# Designing a minibinder against an FtsK gamma domain-containing protein

The target is an FtsK gamma domain-containing protein from Pseudomonas.

Target sequence: MSIEKCREEFERTNGRDHRRQPPKGTNYIDPMAQADWESFKKGWDQCREALEQSTVSPEVQAMLSFFEAGEAEEIRMAEAFVRESERCSISALQRKFKIGYNRACRLMDRLVALKVVSPIDTEGRRTVLPEQVKP

Starting binder: SLSKKEKKKFIRFLMRQIDAHGKRLVGYMEEDFKKNGPDEETVERYNKIIKLSKKAKRALKKRLKSL

Here is the predicted structure of the unmutated complex.
Amino acid sequence: MSIEKCREEFERTNGRDHRRQPPKGTNYIDPMAQADWESFKKGWDQCREALEQSTVSPEVQAMLSFFEAGEAEEIRMAEAFVRESERCSISALQRKFKIGYNRACRLMDRLVALKVVSPIDTEGRRTVLPEQVKP
Amino acid sequence: SLSKKEKKKFIRFLMRQIDAHGKRLVGYMEEDFKKNGPDEETVERYNKIIKLSKKAKRALKKRLKSL
Repeated sequence: MSIEKCREEFERTNGRDHRRQPPKGTNYIDPMAQADWESFKKGWDQCREALEQSTVSPEVQAMLSFFEAGEAEEIRMAEAFVRESERCSISALQRKFKIGYNRACRLMDRLVALKVVSPIDTEGRRTVLPEQVKP
Repeated sequence: SLSKKEKKKFIRFLMRQIDAHGKRLVGYMEEDFKKNGPDEETVERYNKIIKLSKKAKRALKKRLKSL
């Protein structure tokens, strides 16, 4: 679960002005919106922690299994995509899979760990690696 | 501790996340079938994922009703 999803739900249900302060954009300009956000996020985090602390519960187990299975399938599709297109940028993953930046970064990290994409080099570049020979 | 109303909002959010992720995965499967044709192994893999999503939603719905 990501802070972006939490913020999306907050802004969907909160009626205040959601403009944010430059340059970072982490805080709302309206102090009432900021206070509401901090309370909402605190409650969100507490509820998430309570669900995770009951980690043997059927609902937590089922959610983890589903997201793990879904992630594995995304990795399979991402490997095929980068090899076919020879594109391995974060933005290419975002567009192809219609996912946010943080999720695309995590997906890229998985592709690097699986040796599908090279680690970022000294010039900030990544390359698609040759497919490994099967044993 | 969270209020009952806040817990319900969070559970509904989790159910929407499961639905959104499932829709993306079904889209991936459909794209693969257009390129490569359907195959039994891929269908079975996605059926298992669909079963997991249903299990997760049932558990969350049960929790939602108990609040």

All structures and binding outcomes here are computed predictions, not measurements.

## 1. What comes of changing phenylalanine 10 to tryptophan and isoleucine 49 to arginine?

The starting binder's Phe10 touches target Trp44, Cys47, Arg48 and Leu51, while its Ile49 meets target Phe66 and Ala69. The pair is computed to be strongly unfavorable. No reliable complex emerges, so crowding by tryptophan or burial of arginine's charge can only be suspected.

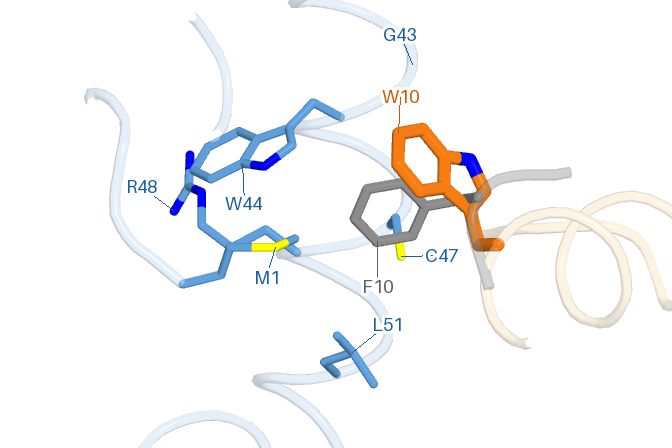
Phenylalanine 10 to tryptophan, with the old side chain gray, the new one orange, and target residues including Trp44 and Cys47 blue. Dashes in these pictures mark polar contacts in a single prediction; only those that persist from model to model count as bonds in the text.

## 2. What about phenylalanine 10 to tyrosine with arginine 45 to glutamate?

Binder Phe10 lies against the target's Trp44 patch, and binder Arg45 forms a salt bridge with target Glu73 near Arg76. This combination is computed to be unfavorable, leaving the starting design as the current lead. Its placement is uncertain, though glutamate might repel Glu73.

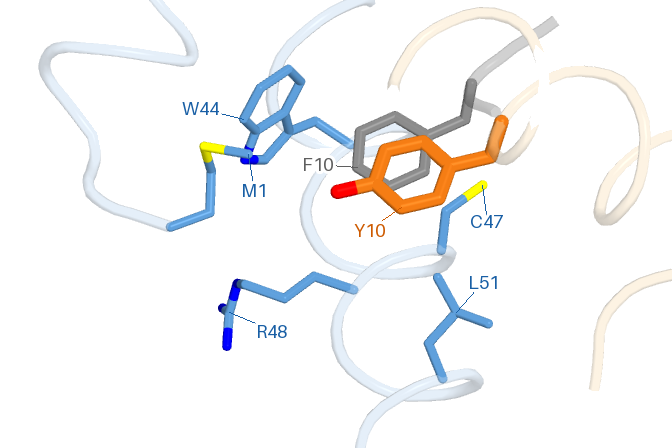
Phenylalanine 10 to tyrosine beside target Trp44, Cys47, Arg48 and Leu51.

## 3. How does serine 53 to glycine fare?

Ser53, in the binder's second helix, rests against target Phe66. The mutation is computed to be favorable and gives a new lead. Glycine only grazes the ring. Although it usually destabilizes helices, here it may help by removing a hydroxyl from a tight, nonpolar spot.

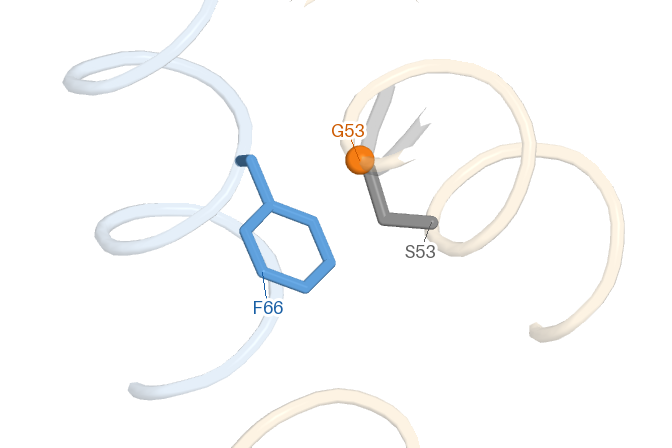
Serine 53 to glycine beside target Phe66.

## 4. Does changing arginine 24 to leucine matter?

In the current lead's first helix, Arg24 pairs with target Glu74 but also sits near target Arg103. The change is computed to be neutral and is dropped. Leucine touches target Lys98 instead, and losing both an attraction and a repulsion may even out.

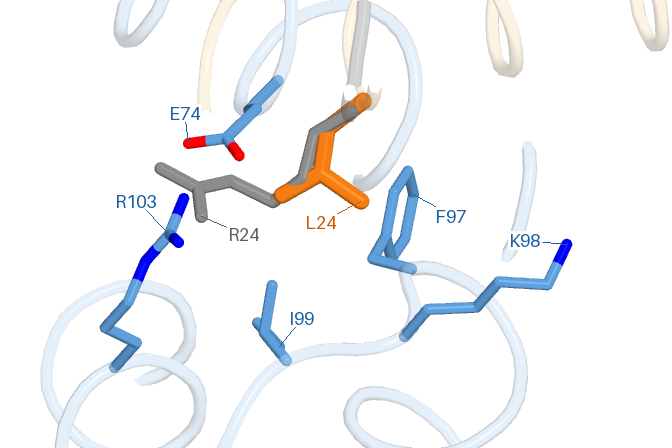
Arginine 24 to leucine near target Glu74, Lys98 and Arg103.

## 5. What follows from phenylalanine 10 to tyrosine with isoleucine 18 to methionine?

Binder Phe10 contacts target Trp44, Cys47 and Leu51, and binder Ile18 contacts target Phe66 and Phe67. The computed effect is negligible, so the lead stands. Both replacements keep those partners, with tyrosine adding target Arg48. This tolerance casts suspicion on the glutamate in trial 2.

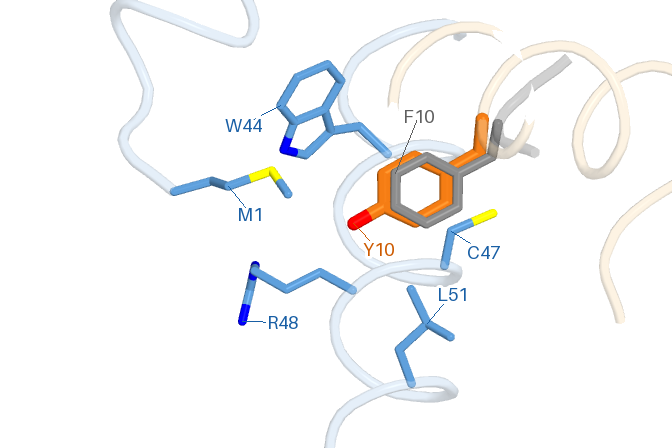
Phenylalanine 10 to tyrosine among target Trp44, Cys47, Arg48 and Leu51.

## 6. What does glycine 53 to leucine do?

Binder Gly53 makes only glancing contact with target Phe66. Leucine is computed to be unfavorable, and glycine stays. The larger side chain reaches Phe66, but binder Ile49 loses target Ala69 and binder Ala56 loses target Met63, suggesting that it wedges the helix away.

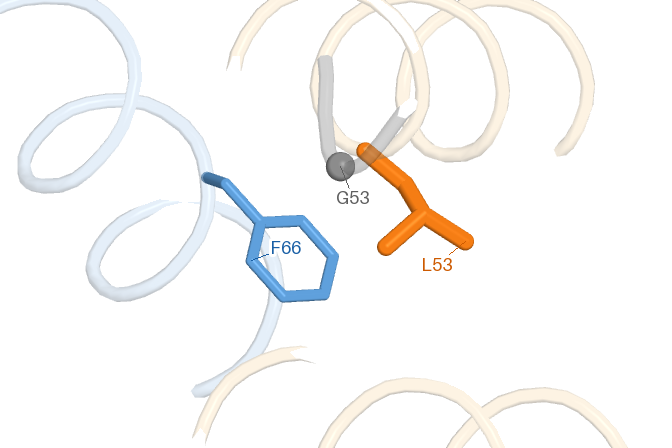
Glycine 53 to leucine next to target Phe66.

## 7. How does arginine 24 to glutamate compare?

Binder Arg24 is attracted by target Glu74 and repelled by target Arg103. Reversing its charge is computed to be neutral and is not kept. Glutamate bridges to Arg103 while lying near Glu74, apparently trading one mixed arrangement for another.

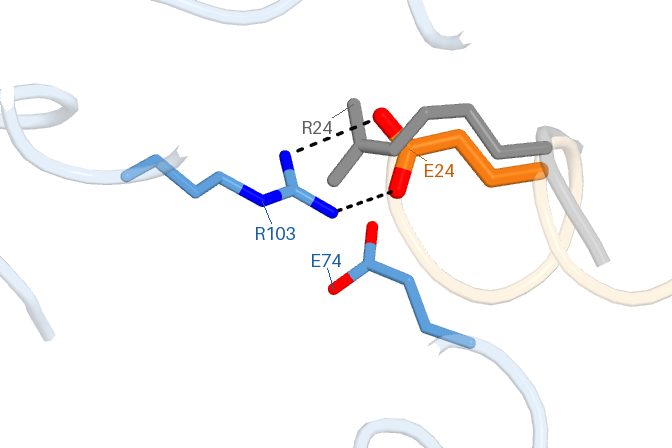
Arginine 24 to glutamate with target Glu74 and Arg103.

## 8. What happens with leucine 25 to serine and tyrosine 28 to arginine?

Binder Leu25 covers target Phe66, Gly70 and Glu73. Binder Tyr28 hydrogen-bonds to target Glu74 and leans on Met77 and Phe97. Together the mutations are computed to be unfavorable and are discarded.

Arginine forms a salt bridge with Glu74 and still meets Met77 and Phe97, but serine retains only Gly70. Salt bridges to target Lys96 and Glu84 also vanish. Reduced cover of Phe66 may contribute, though neither mutation is tested alone.

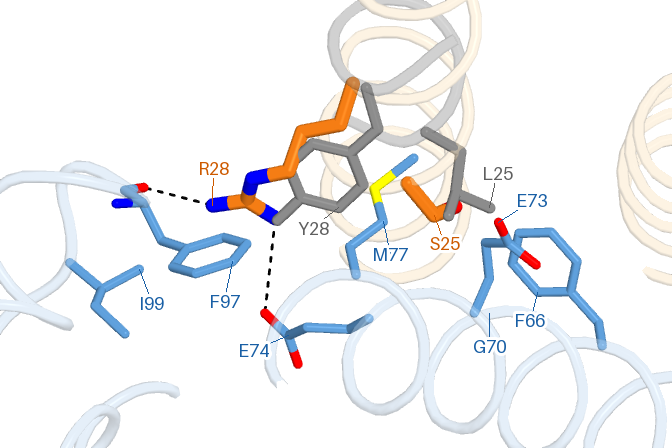
Leucine 25 to serine and tyrosine 28 to arginine near target Phe66, Gly70, Glu74, Met77 and Phe97.

## 9. Where do tyrosine 28 to tryptophan and leucine 52 to phenylalanine leave the design?

Binder Tyr28 meets target Glu74, Met77 and Phe97, while binder Leu52 meets target Ser65 and Phe66. The result is computed to be highly unfavorable, so neither is retained. The binder cannot be placed with confidence, but either larger side chain could crowd the interface.

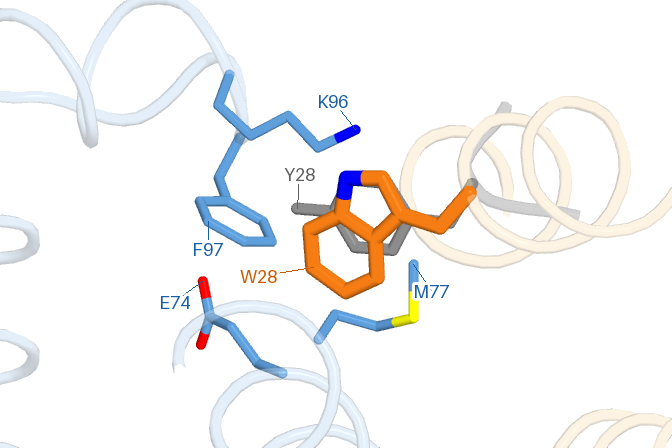
Tyrosine 28 to tryptophan beside target Glu74, Met77, Lys96 and Phe97.

## 10. Does leucine 2 to histidine make a difference?

Leu2, in the binder's opening loop, touches target Gly43, Gln46 and Cys47. Predicted binding is essentially unchanged, and leucine remains. Histidine keeps these neighbors and hydrogen-bonds to Gln46 and the Cys47 backbone, perhaps merely replacing bonds to water.

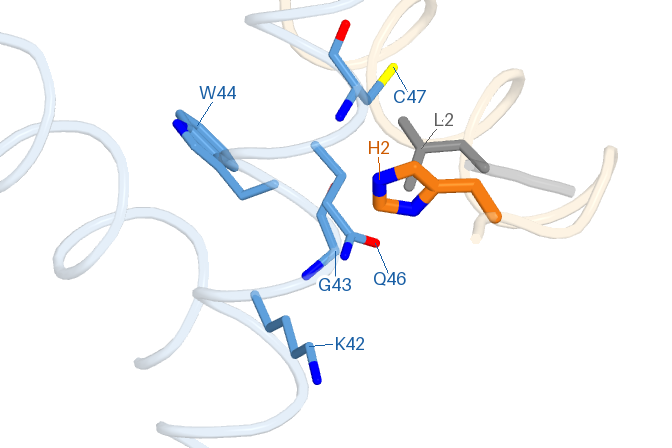
Leucine 2 to histidine near target Gly43, Gln46 and Cys47.

## 11. What is the effect of alanine 59 to leucine?

Ala59, late in the binder's second helix, touches target Glu59. Leucine is computed to be favorable and joins the current lead. It also reaches target Pro58, while binder Ile18 gains target Met63. Extra buried surface plausibly outweighs a lost salt bridge to target Lys96.

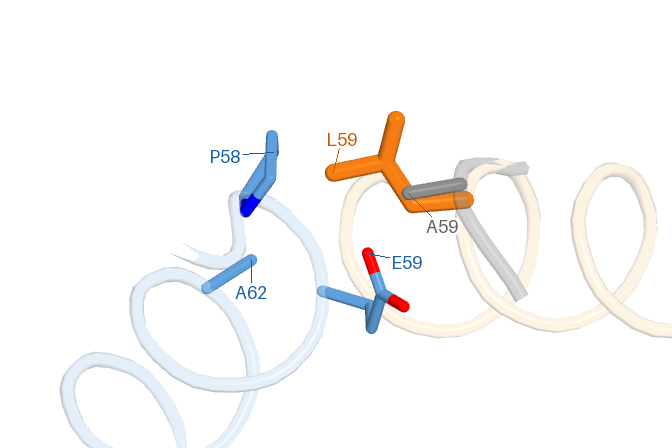
Alanine 59 to leucine beside target Pro58, Glu59 and Ala62.

## 12. How does leucine 52 to lysine turn out?

Binder Leu52 lies against target Ser65 and Phe66. The swap is computed to be neutral and is set aside. Lysine keeps both, adds target Ala69 and hydrogen-bonds to Ser65. Its long carbon chain probably stands in for leucine.

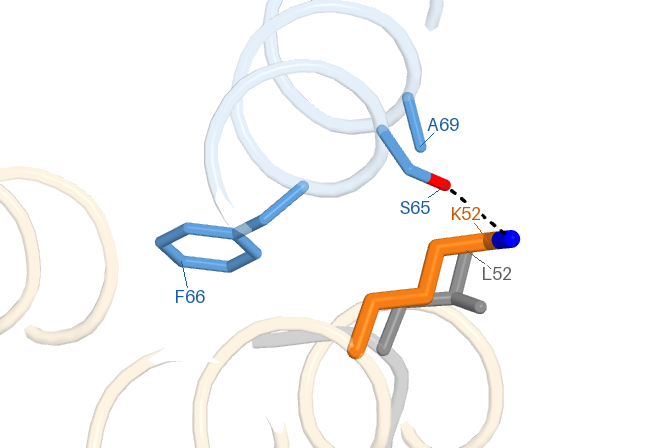
Leucine 52 to lysine with target Ser65, Phe66 and Ala69.

## 13. What about isoleucine 18 to leucine with leucine 60 to phenylalanine?

Binder Ile18 touches target Met63, Phe66 and Phe67, and binder Leu60 touches target Glu59. With no appreciable computed change, the lead holds. Leu18 keeps the same partners and Phe60 adds Met63, so the extra contact brings no evident benefit in this pairing.

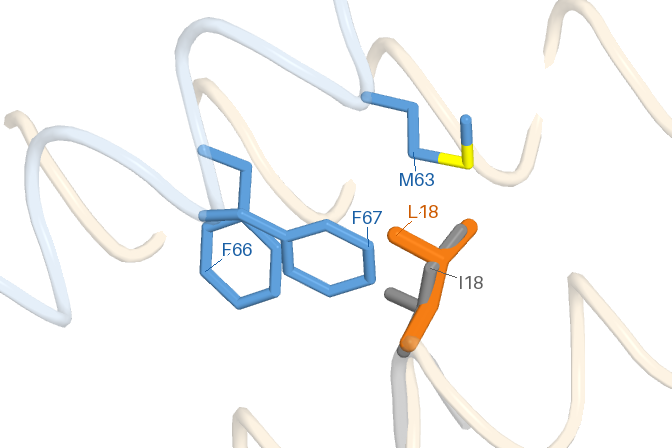
Isoleucine 18 to leucine among target Met63, Phe66 and Phe67.

## 14. What results from alanine 56 to methionine?

Binder Ala56 sits against target Ala62 and Met63. Methionine is computed to be strongly unfavorable and is rejected. There is no trustworthy structure to inspect, but the helices probably approach too closely here for a long side chain.

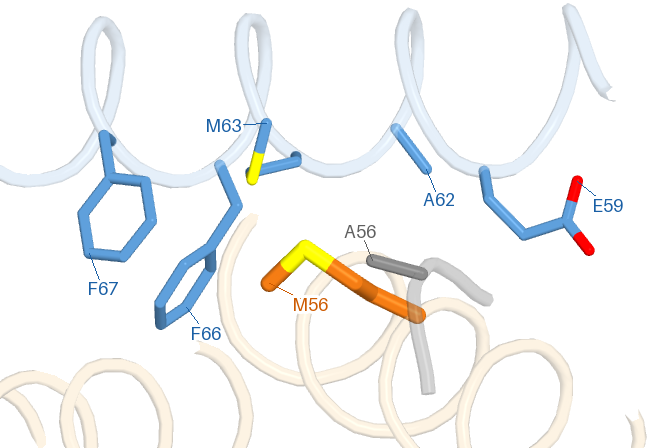
Alanine 56 to methionine near target Ala62, Met63 and Phe66.

## 15. How do histidine 21 to glutamate and leucine 60 to phenylalanine fare?

Binder His21 contacts target Phe66, Phe67 and Gly70, while binder Leu60 contacts target Glu59. The pair is computed to be favorable, and both are carried forward.

Glu21 keeps the two aromatic partners and forms a salt bridge with target Arg103, while Phe60 adds target Met63. Trial 13 makes the new charge pair an appealing explanation, but neither mutation is isolated.

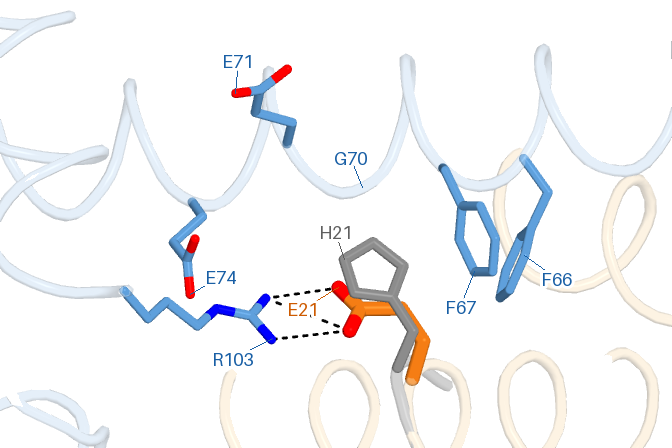
Histidine 21 to glutamate beside target Phe66, Phe67, Gly70 and Arg103.

## 16. Does serine 1 to glycine change anything?

Ser1, at the binder's tip, has no lasting target contact. The mutation is computed to be neutral and is left out. Glycine finds no steady partner either, which likely explains the indifference.

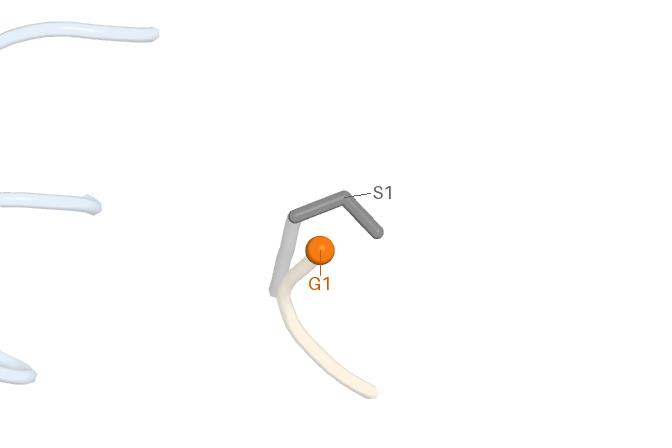
Serine 1 to glycine, with no target residue near enough to draw.

## 17. What comes of glycine 22 to isoleucine with leucine 52 to lysine?

Gly22, in the binder's first helix, scarcely reaches target Phe66, while binder Leu52 touches that ring and target Ser65. Computed to be favorable, this design becomes the current lead.

Ile22 settles against Phe66, and Lys52 hydrogen-bonds to Ser65 while touching target Phe66 and Ala69. Some contacts with target Trp44 and Glu9 disappear. Since lysine alone is neutral in an earlier lead, isoleucine probably contributes more, perhaps by filling a gap or steadying its helix.

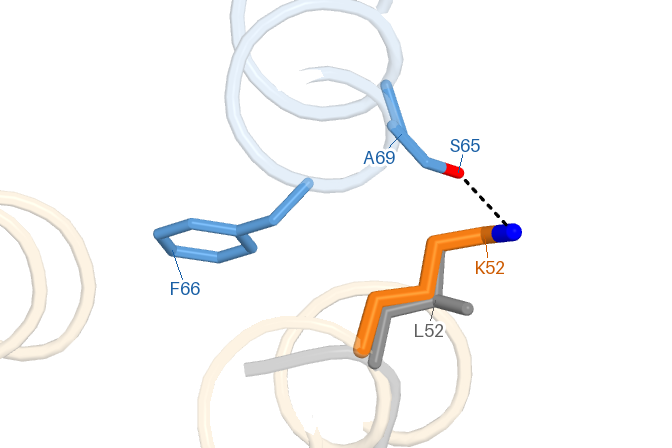
Leucine 52 to lysine beside target Ser65, Phe66 and Ala69.

## 18. What do leucine 2 to tyrosine and leucine 59 to lysine do?

Binder Leu2 now touches target Gln46, and binder Leu59 touches target Pro58 and Glu59. The pair is computed to be neutral and is not adopted. Tyrosine adds target Cys47 and Ala50, while lysine adds target Ala62. The added contacts do not explain the flat result.

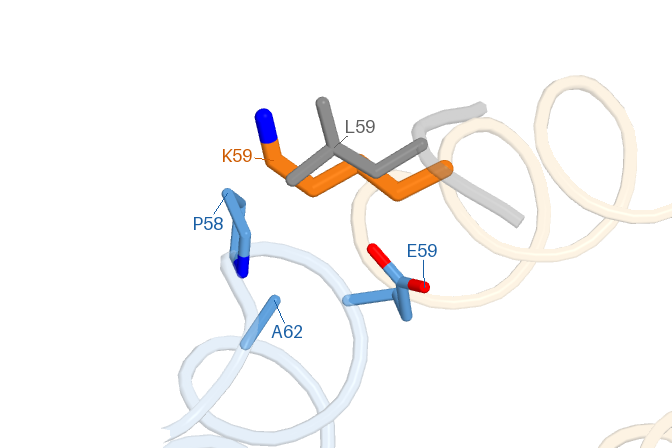
Leucine 59 to lysine near target Pro58, Glu59 and Ala62.

## Which design comes out best?

The lead from trial 17 is computed to be far more favorable than the start. It carries histidine 21 to glutamate, glycine 22 to isoleucine, leucine 52 to lysine, serine 53 to glycine, alanine 59 to leucine and leucine 60 to phenylalanine, and its interface is predicted with confidence.

Final binder: SLSKKEKKKFIRFLMRQIDAEIKRLVGYMEEDFKKNGPDEETVERYNKIIKKGKKAKRLFKKRLKSL

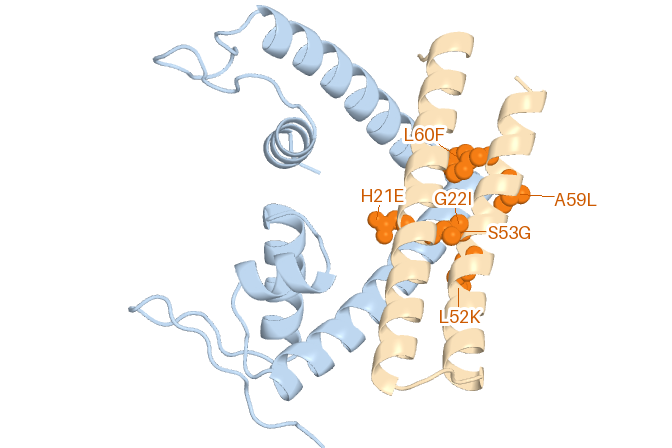
The final complex, with the target pale blue, the binder pale orange and the mutated side chains as orange spheres.

## What does this target want from a binder?

The predictions favor nonpolar cover around target Phe66 and Met63, supplied by binder Ile18, Ile22, Leu25, Ile49 and Phe60, plus a side chain at binder position 59 long enough to reach target Pro58. Around this core, the preferred design pairs binder Glu21 with target Arg103, binder Tyr28 with target Glu74, and binder Arg45 and Tyr46 with target Glu73.

They also favor keeping binder positions 53 and 56 small, as glycine and alanine, and avoiding bulk there. Paired mutations suggest, less firmly, avoiding serine at binder position 25, glutamate at 45, arginine at 49, phenylalanine at 52, and arginine or tryptophan at 28. The changes tried at binder positions 1, 2 and 24 make little difference to predicted binding.